# Fitting a minibinder to a basic phospholipase A2

This site poses a chemical problem: positively charged arginines lie among exposed aromatic and aliphatic side chains, many of them on loops. A binder has to cover the greasy patches while accommodating the charges and backbone groups around them. The target is a basic phospholipase A2 caudoxin-like protein from Biomphalaria, possibly a single domain of it, and the binder is a helical protein of 93 residues. All structures and binding effects here are computed, not measured, and may be mistaken.

Target sequence: MRGLFLIALTLIGIHWGSSLGNELEAPERGKRNAHQLCTLIFRYTRRGCLAYSAYGCFCGLRSWGSDPVDGSDSCCKQHDRCFGNLGVRNVPLVTYSYDCNGPASCYCTNEDRSSVKYKSCLCDIELASCLKRNKDSYNRRYFWYRRSNCE

Starting binder: MDEIDRKFKEYLKRASKEKGGGEEAFKKFLKAAEAFKDDPESFIEFLRSRGEELNDEGLDLAESIDEVFAEKIEKYGNVEELKVLFKLFSEIF

This is the structural model for those sequences.
């Protein structure tokens, strides 16, 4: 088991390092705090973030395709664009501040409203809000959706 | 690959029939996620390749796994037990 793990790590590093300009990022330097995002998604939708981790074509690691499969998937596409506009790939771990007035009524509280922290918070709250608006059309047929179905 | 797929489907079918199956399934899901802890892209491909093969019982169990995960986040927050999933999801979302 240990030996297989080491071999897998070597291959993974080679695979992701195919572009000389784009090195693999350290695990502790992830782009965002998934704990905060998962908490917001559950707070707004009453579904855990696993329900959206590989949903449709845009929820989770992006699949290539022209159109999202439904409203929830469209929310994830918009969230990808929101984060893309911030250059999140070049930012280490992002932890932001927010408060809530109710189950699905949260707002960002980082003092510097031009910061990546504040803007990341806005992206995540908008995702959670969008997923809530679309939760009644959530379809389990798109759960862990095969990439080949996305065109 | 067929043997792995067959065993996974048999597990889902058995677990969906067992009382408390969501907690046990979550523990097994965590063990599977540990194997991918530094490889979020392969983790997502593993999930996506399995999802089309889930019947209603398998989907019920997957939802139970998600419910257990959400309950642990709400009750315990960012604890060590959940670290591997938060690490993977930080790269996925």
């Amino acid at each position: 088991m240990r030996g297989l793990f080491l071999i897998a790590l070597t291959l993974i590093g080679i695979h992701w390092g195919s572009s000389l300009g784009n090195e693999l990022e350290a695990p502790e330097r992830g782009k965002r705090n998934a704990h905060q995002l998962c908490t917001l998604i559950f707070r707004y939708t009453r579904r855990g973030c696993l329900a959206y981790s590989a949903y449709g074509c845009f929820c989770g690691l992006r699949s290539w395709g022209s159109d999202p499969v439904d409203g929830s998937d469209s929310c994830c596409k918009q969230h990808d664009r929101c984060f893309g506009n911030l250059g999140v790939r070049n930012v280490p771990l992002v932890t932001y501040s927010y408060d809530c007035n109710g189950p699905a009524s949260c707002y960002c509280t980082n003092e510097d409203r031009s910061s990546v922290k504040y803007k990341s918070c806005l992206c995540d709250i908008e995702l959670a809000s969008c997923l809530k608006r679309n939760k009644d059309s959530y379809n389990r047929r798109y759960f862990w959706y095969r990439r080949s179905n996305c065109e | 690959m067929d043997e792995i797929d067959r065993k996974f489907k048999e597990y889902l079918k058995r677990a969906s029939k067992e009382k408390g199956g969501g907690e046990e399934a979550f523990k097994k899901f965590l063990k599977a996620a540990e194997a991918f802890k530094d490889d979020p892209e392969s983790f997502i491909e593993f999930l996506r390749s399995r999802g089309e093969e889930l019947n209603d019982e398998g989907l019920d169990l997957a939802e139970s796994i998600d419910e257990v995960f959400a309950e642990k986040i709400e009750k315990y927050g960012n604890v060590e037990e959940l670290k591997v999933l938060f690490k993977l999801f930080s790269e996925i979302f």

The binder meets the target mainly through helices 3, 4 and 5. Every mutation is in the binder, and each variant is compared with the current lead, initially the starting design.

## Helices 3 and 4

Pro40→Val/Glu52→Gln is predicted to impair binding. In helix 3, Pro40 only grazes target Leu61, and valine makes no lasting contact. Gln52 still lies against target Arg146 but, being neutral, gives up the salt bridge. The pose also shifts, costing binder Ser90 its hydrogen bond to the backbone of target Ala34, so the cause is hard to pin down.

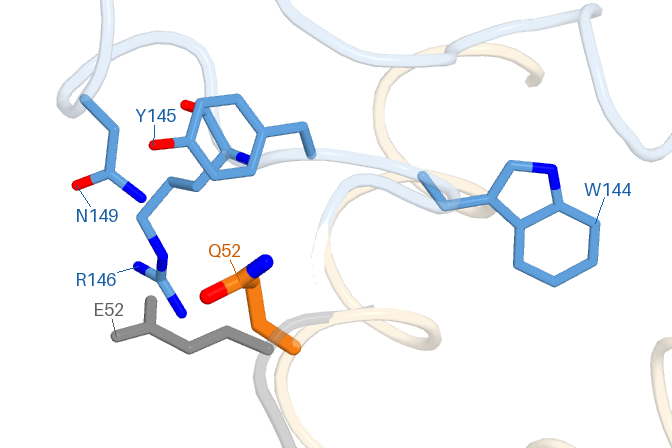
Glu52→Gln near target Trp144, Tyr145 and Arg146, with the old side chain gray, the new one orange and target residues blue. Throughout, dashed lines are the polar contacts of just the one model drawn; the text goes by what most predictions agree on, which may be fewer bonds.

Ala70→Asp/Gly77→Lys ranks far worse. Ala70, in helix 4, rests on target Phe42, while Gly77, in the next loop, brushes target His35. The variant has no reliable pose, so its contacts are unknown, but a carboxylate pressed against an aromatic face would plausibly be costly.

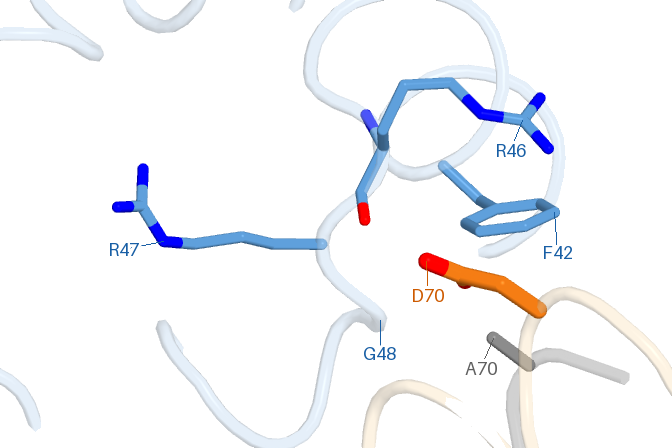
Ala70→Asp, overlaid on the earlier pose, near target Phe42, Arg46 and Gly48.

Asp38→Met/Glu74→Tyr is expected to hurt binding severely, and no dependable pose emerges. Binder Asp38 is a loop residue without steady target contact, whereas Glu74 in helix 4 lies against target Phe42. Tyrosine adds bulk and removes a negative charge near target Arg46, which makes it the likelier cause.

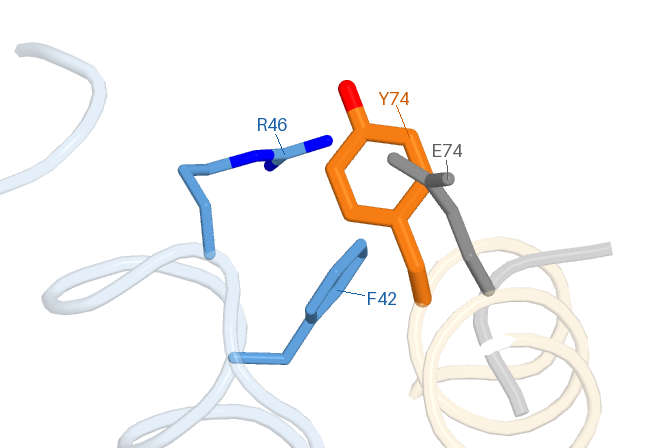
Glu74→Tyr, overlaid on the earlier pose, beside target Phe42 and Arg46.

With Glu63→Lys/Glu74→His, the design ranks much worse and cannot be placed with confidence. Glu63 in helix 4 forms a salt bridge with target Arg140, where lysine would bring like charges together. Histidine also removes the acid beside target Phe42. Either change could be responsible.

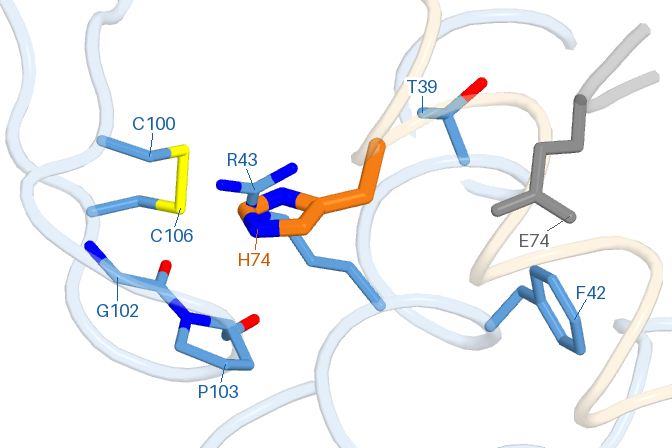
Glu74→His, overlaid on the earlier pose, near target Thr39, Phe42 and Arg43.

Arg48→Val/Lys87→Leu is predicted to impair binding greatly, leaving the pose uncertain. Lys87 in helix 5 has no steady contact, but Arg48 in helix 3 lies against target Ala54, Trp144 and Tyr145 and hydrogen-bonds to the backbone of target Gly56, Cys59 and Tyr145. Valine has neither the reach nor the side-chain donors for this. Those bonds probably outweigh any repulsion between Arg48 and nearby target Arg147.

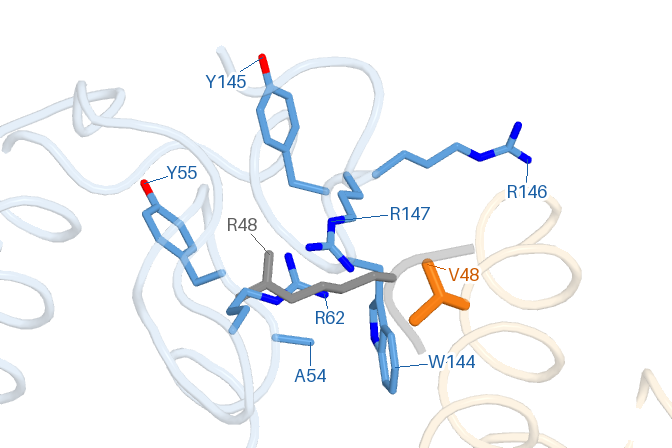
Arg48→Val among target Ala54, Trp144, Tyr145 and Arg147.

Asp38→Glu/Ala70→Leu ranks worse. Binder position 38 still has no steady contact. Leu70 keeps target Phe42 and also reaches target Gly48, but the pose moves and binder Asp66 loses its packing on target Ala51. Taken with the aspartate variant, this suggests that position 70 suits a small, uncharged side chain.

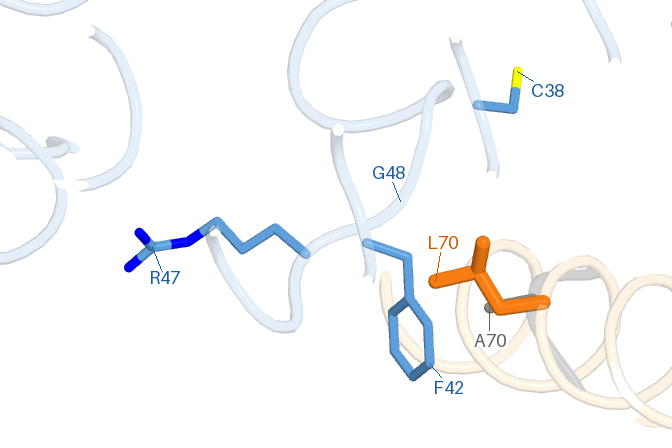
Ala70→Leu near target Phe42 and Gly48, with the old binder overlaid on the new pose.

## Helix 5 and the polar contacts of helix 3

Phe86→Tyr/Phe89→His is expected to hurt binding badly, and it yields no trustworthy pose. In helix 5, Phe86 covers target Ala34, His35 and Cys38, and Phe89 covers target Cys49, Leu50 and Ser53. Both replacements bring polar atoms to largely nonpolar contacts, where they may shed water without finding a hydrogen-bond partner.

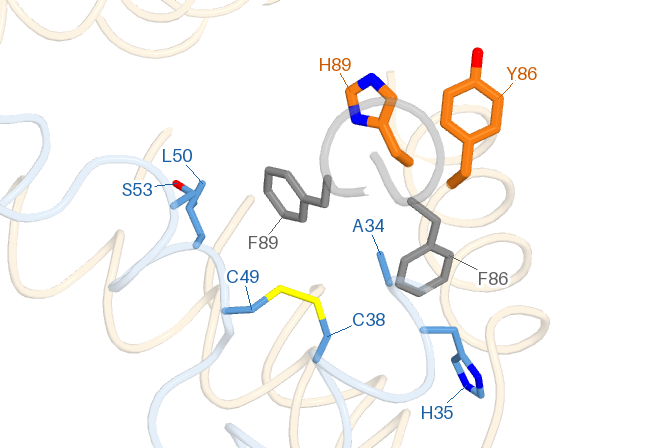
Phe86→Tyr/Phe89→His, overlaid on the earlier pose, near target Ala34, His35, Cys49 and Leu50.

Glu52→Ser/Tyr76→Asn/Asn78→Thr leaves the ranking about the same. Ser52 trades the salt bridge with target Arg146 for a hydrogen bond. Binder position 76 has no steady contact either way, and Thr78 gives up the packing and backbone hydrogen bond that Asn78 makes with target His35. The pose shifts, and binder Ser90 loses its bond to target Ala34. Gains and losses may be cancelling.

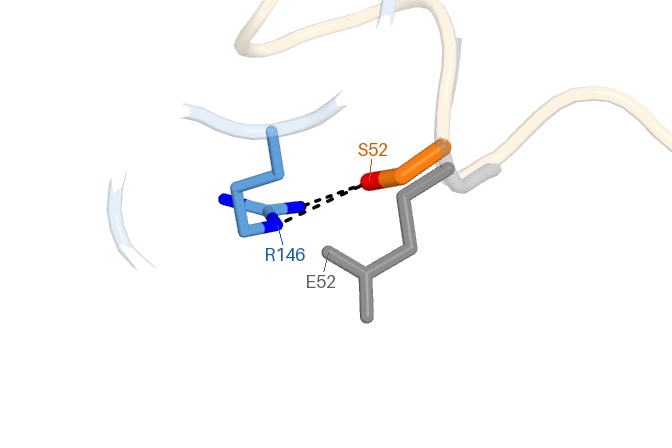
Glu52→Ser beside target Arg146.

Asp38→Gln/Glu41→Arg/Glu52→Gln makes little difference to predicted binding. Gln38 forms no steady contact. In a shifted pose, Arg41 of helix 3 keeps target Leu61 and adds target Leu24, at the price of approaching the like charge of target Arg62. Gln52 again lacks the salt bridge to target Arg146, so that bridge appears dispensable. None of the variants so far displaces the starting design.

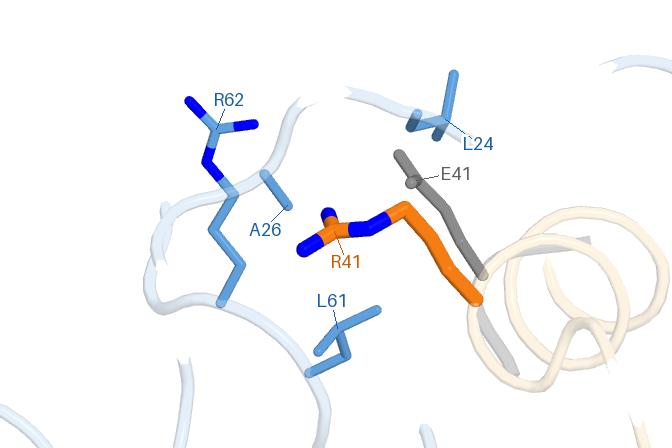
Glu41→Arg near target Leu24, Leu61 and Arg62, with the old binder overlaid on the new pose.

Phe26→Leu/Glu52→Ser is predicted to improve binding and becomes the current lead. Ser52 again touches and hydrogen-bonds to target Arg146, this time with binder Asn78 retained. Position 26, in helix 2, has no steady target contact before or after, so any effect there is probably indirect. A short hydroxyl side chain seems to suit position 52, though the gain cannot be assigned to serine alone.

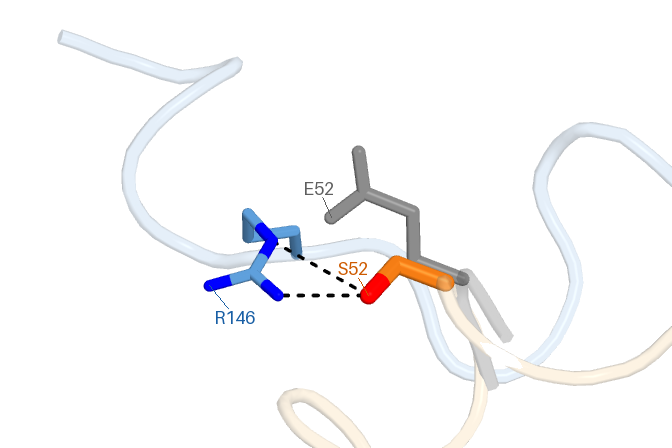
Glu52→Ser next to target Arg146.

## The hydrophobic patches and their margins

Phe86→Tyr/Ile92→Asn ranks far worse, with no convincing pose. In the current lead, binder Phe86 rests on target His35 and Ile92 on target Gly60. Both mutations make helix 5 more polar, perhaps adding a cost for burying it. Tyr86 has now appeared in two poorly ranked variants, although never by itself.

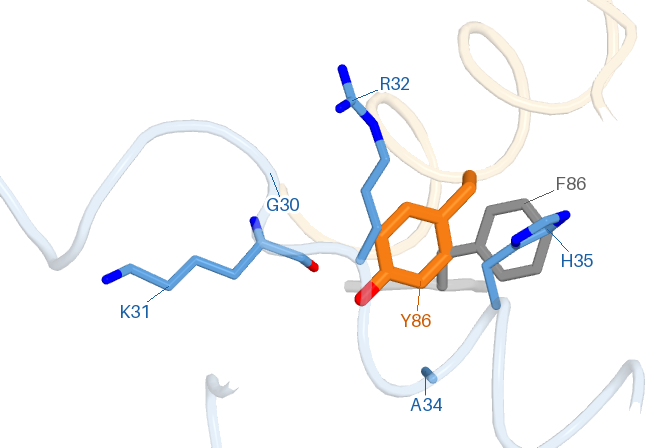
Phe86→Tyr, overlaid on the earlier pose, near target Arg32, Ala34 and His35.

Phe86→Leu/Phe93→Gly is expected to hurt binding sharply. Leu86 preserves the contact with target His35. The terminal Phe93, however, nestles against target Leu37, Cys49, Tyr52 and Ser53, whereas glycine only skims target Leu37, Gly60 and His79. The pose shifts, gaining hydrogen bonds through binder Asp56 and Asp66 but losing packing on target Ala51 and Thr39. The missing ring is the likeliest explanation.

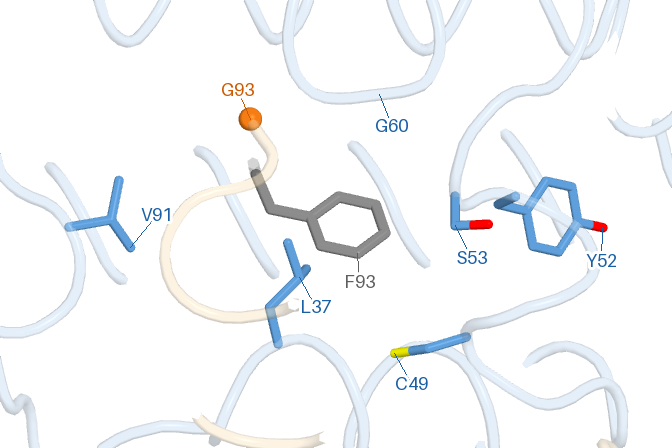
Phe93→Gly among target Leu37, Cys49, Tyr52 and Ser53.

For Leu59→Lys/Asn78→Val, the prediction is greatly impaired binding and an unresolved pose. Leu59 in helix 4 lies against target Arg140 and Phe143, so lysine puts a positive charge beside another. Val78 replaces the binder's contact residue at target His35, but the threonine variant loses that contact without a net penalty, which points more toward Lys59.

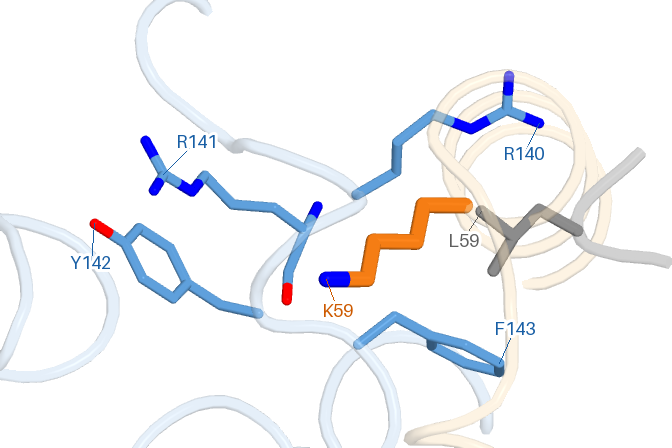
Leu59→Lys, overlaid on the earlier pose, near target Arg140 and Phe143.

Leu54→His/Glu74→Asp ranks much worse, and its placement is unreliable. Binder Leu54, in a loop, sits against target Phe143 and Trp144, a greasy surface that may suit histidine poorly. In the current lead, Glu74 both touches target Phe42 and forms a salt bridge with target Arg46. Aspartate keeps the charge but may be too short to do both.

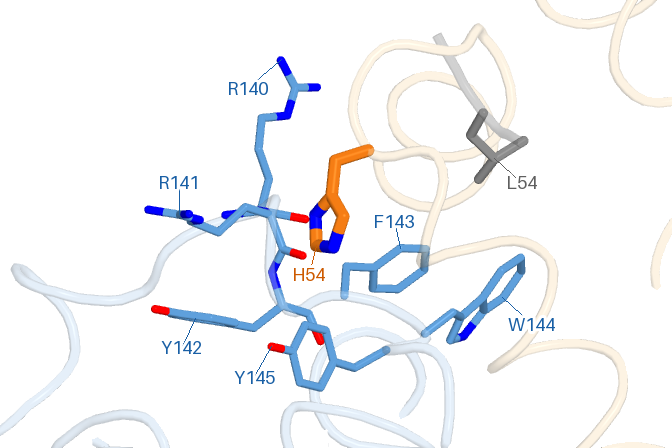
Leu54→His, overlaid on the earlier pose, beside target Phe143 and Trp144.

Ile44→Ser/Glu71→Lys is expected to help binding, and both mutations carry forward into a new lead. Ile44 in helix 3 makes only glancing contact with target Ser53, Ala54 and Leu61, while the smaller serine settles against that leucine as the pose shifts. In helix 4, Glu71 has no steady contact, but Lys71 lies on target Phe42. Lysine's long carbon chain and positive charge can both complement an aromatic ring, though either mutation could supply the gain.

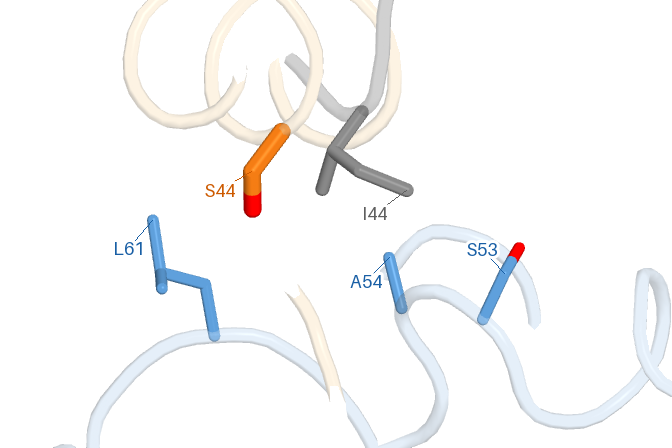
Ile44→Ser near target Ser53, Ala54 and Leu61.

Arg50→Val/Phe86→Met/Phe89→Leu ranks better and takes over as the current lead. In helix 3, Arg50 touches target Ile7 and Ala8, whereas Val50 lies on target Trp144. Met86 keeps target Ala34 and His35, and Leu89 keeps target Leu50 but releases target Cys49 and Ser53. As the pose moves, binder Phe69 and Ile73 lose contact with target Cys49 and Thr39, respectively. Nonpolar cover for the tryptophan may help, but the contacts alone do not explain the net gain.

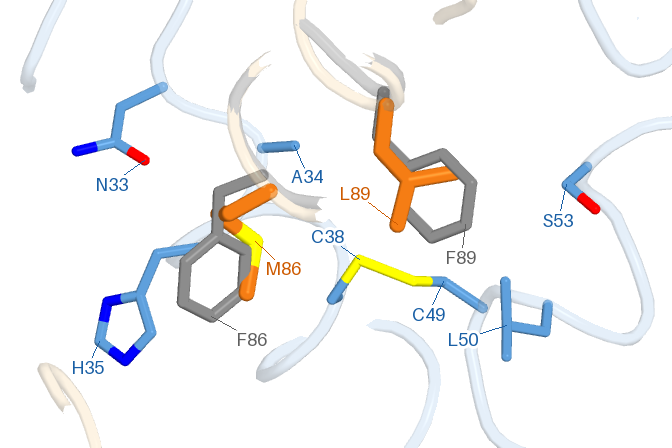
Phe86→Met/Phe89→Leu near target Ala34, His35, Cys49 and Leu50.

## What the site asks of a binder

The best design overall carries Phe26→Leu/Ile44→Ser/Arg50→Val/Glu52→Ser/Glu71→Lys/Phe86→Met/Phe89→Leu. It ranks far better than the start, and its interface is predicted with confidence.

Final binder: MDEIDRKFKEYLKRASKEKGGGEEALKKFLKAAEAFKDDPESFSEFLRSVGSELNDEGLDLAESIDEVFAKKIEKYGNVEELKVLMKLLSEIF

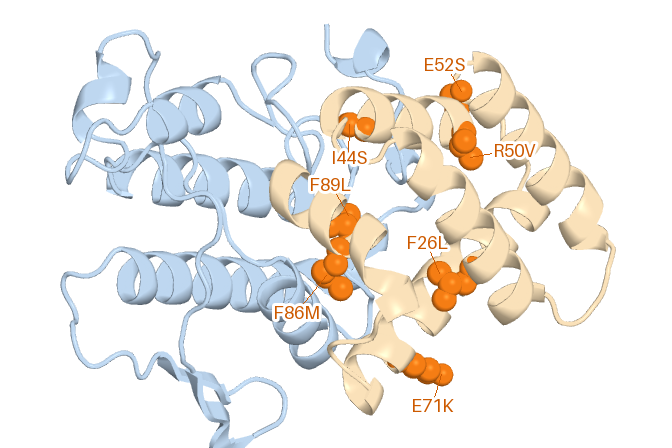
The final complex, with the target pale blue, the binder pale orange and side chains that differ from the start as orange spheres.

The predictions favor nonpolar cover for the target's greasy patches: binder Phe29, Leu47 and Val50 on target Trp144, binder Leu59 on target Phe143, and binder Phe93 against target Leu37 and Tyr52. Binder positions 86 and 89 appear to need hydrophobic side chains, but not necessarily rings. Around target Phe42, the favored set is the binder's small Ala70 with the longer Lys71 and Glu74.

The modelled polar anchors are binder Arg48 and Asp66, each hydrogen-bonded to target backbone. Acids at binder positions 41, 45, 60, 63 and 74 pair with target arginines, while serine serves at 52 beside target Arg146 and at 44 beside target Leu61.

Since the mutations come in combinations, the cautions are inferences. The predictions argue against shortening binder Arg48 or Phe93, replacing Glu74, adding bulk or charge at 70, placing lysine near target Arg140, and making positions 54, 86, 89 or 92 more polar.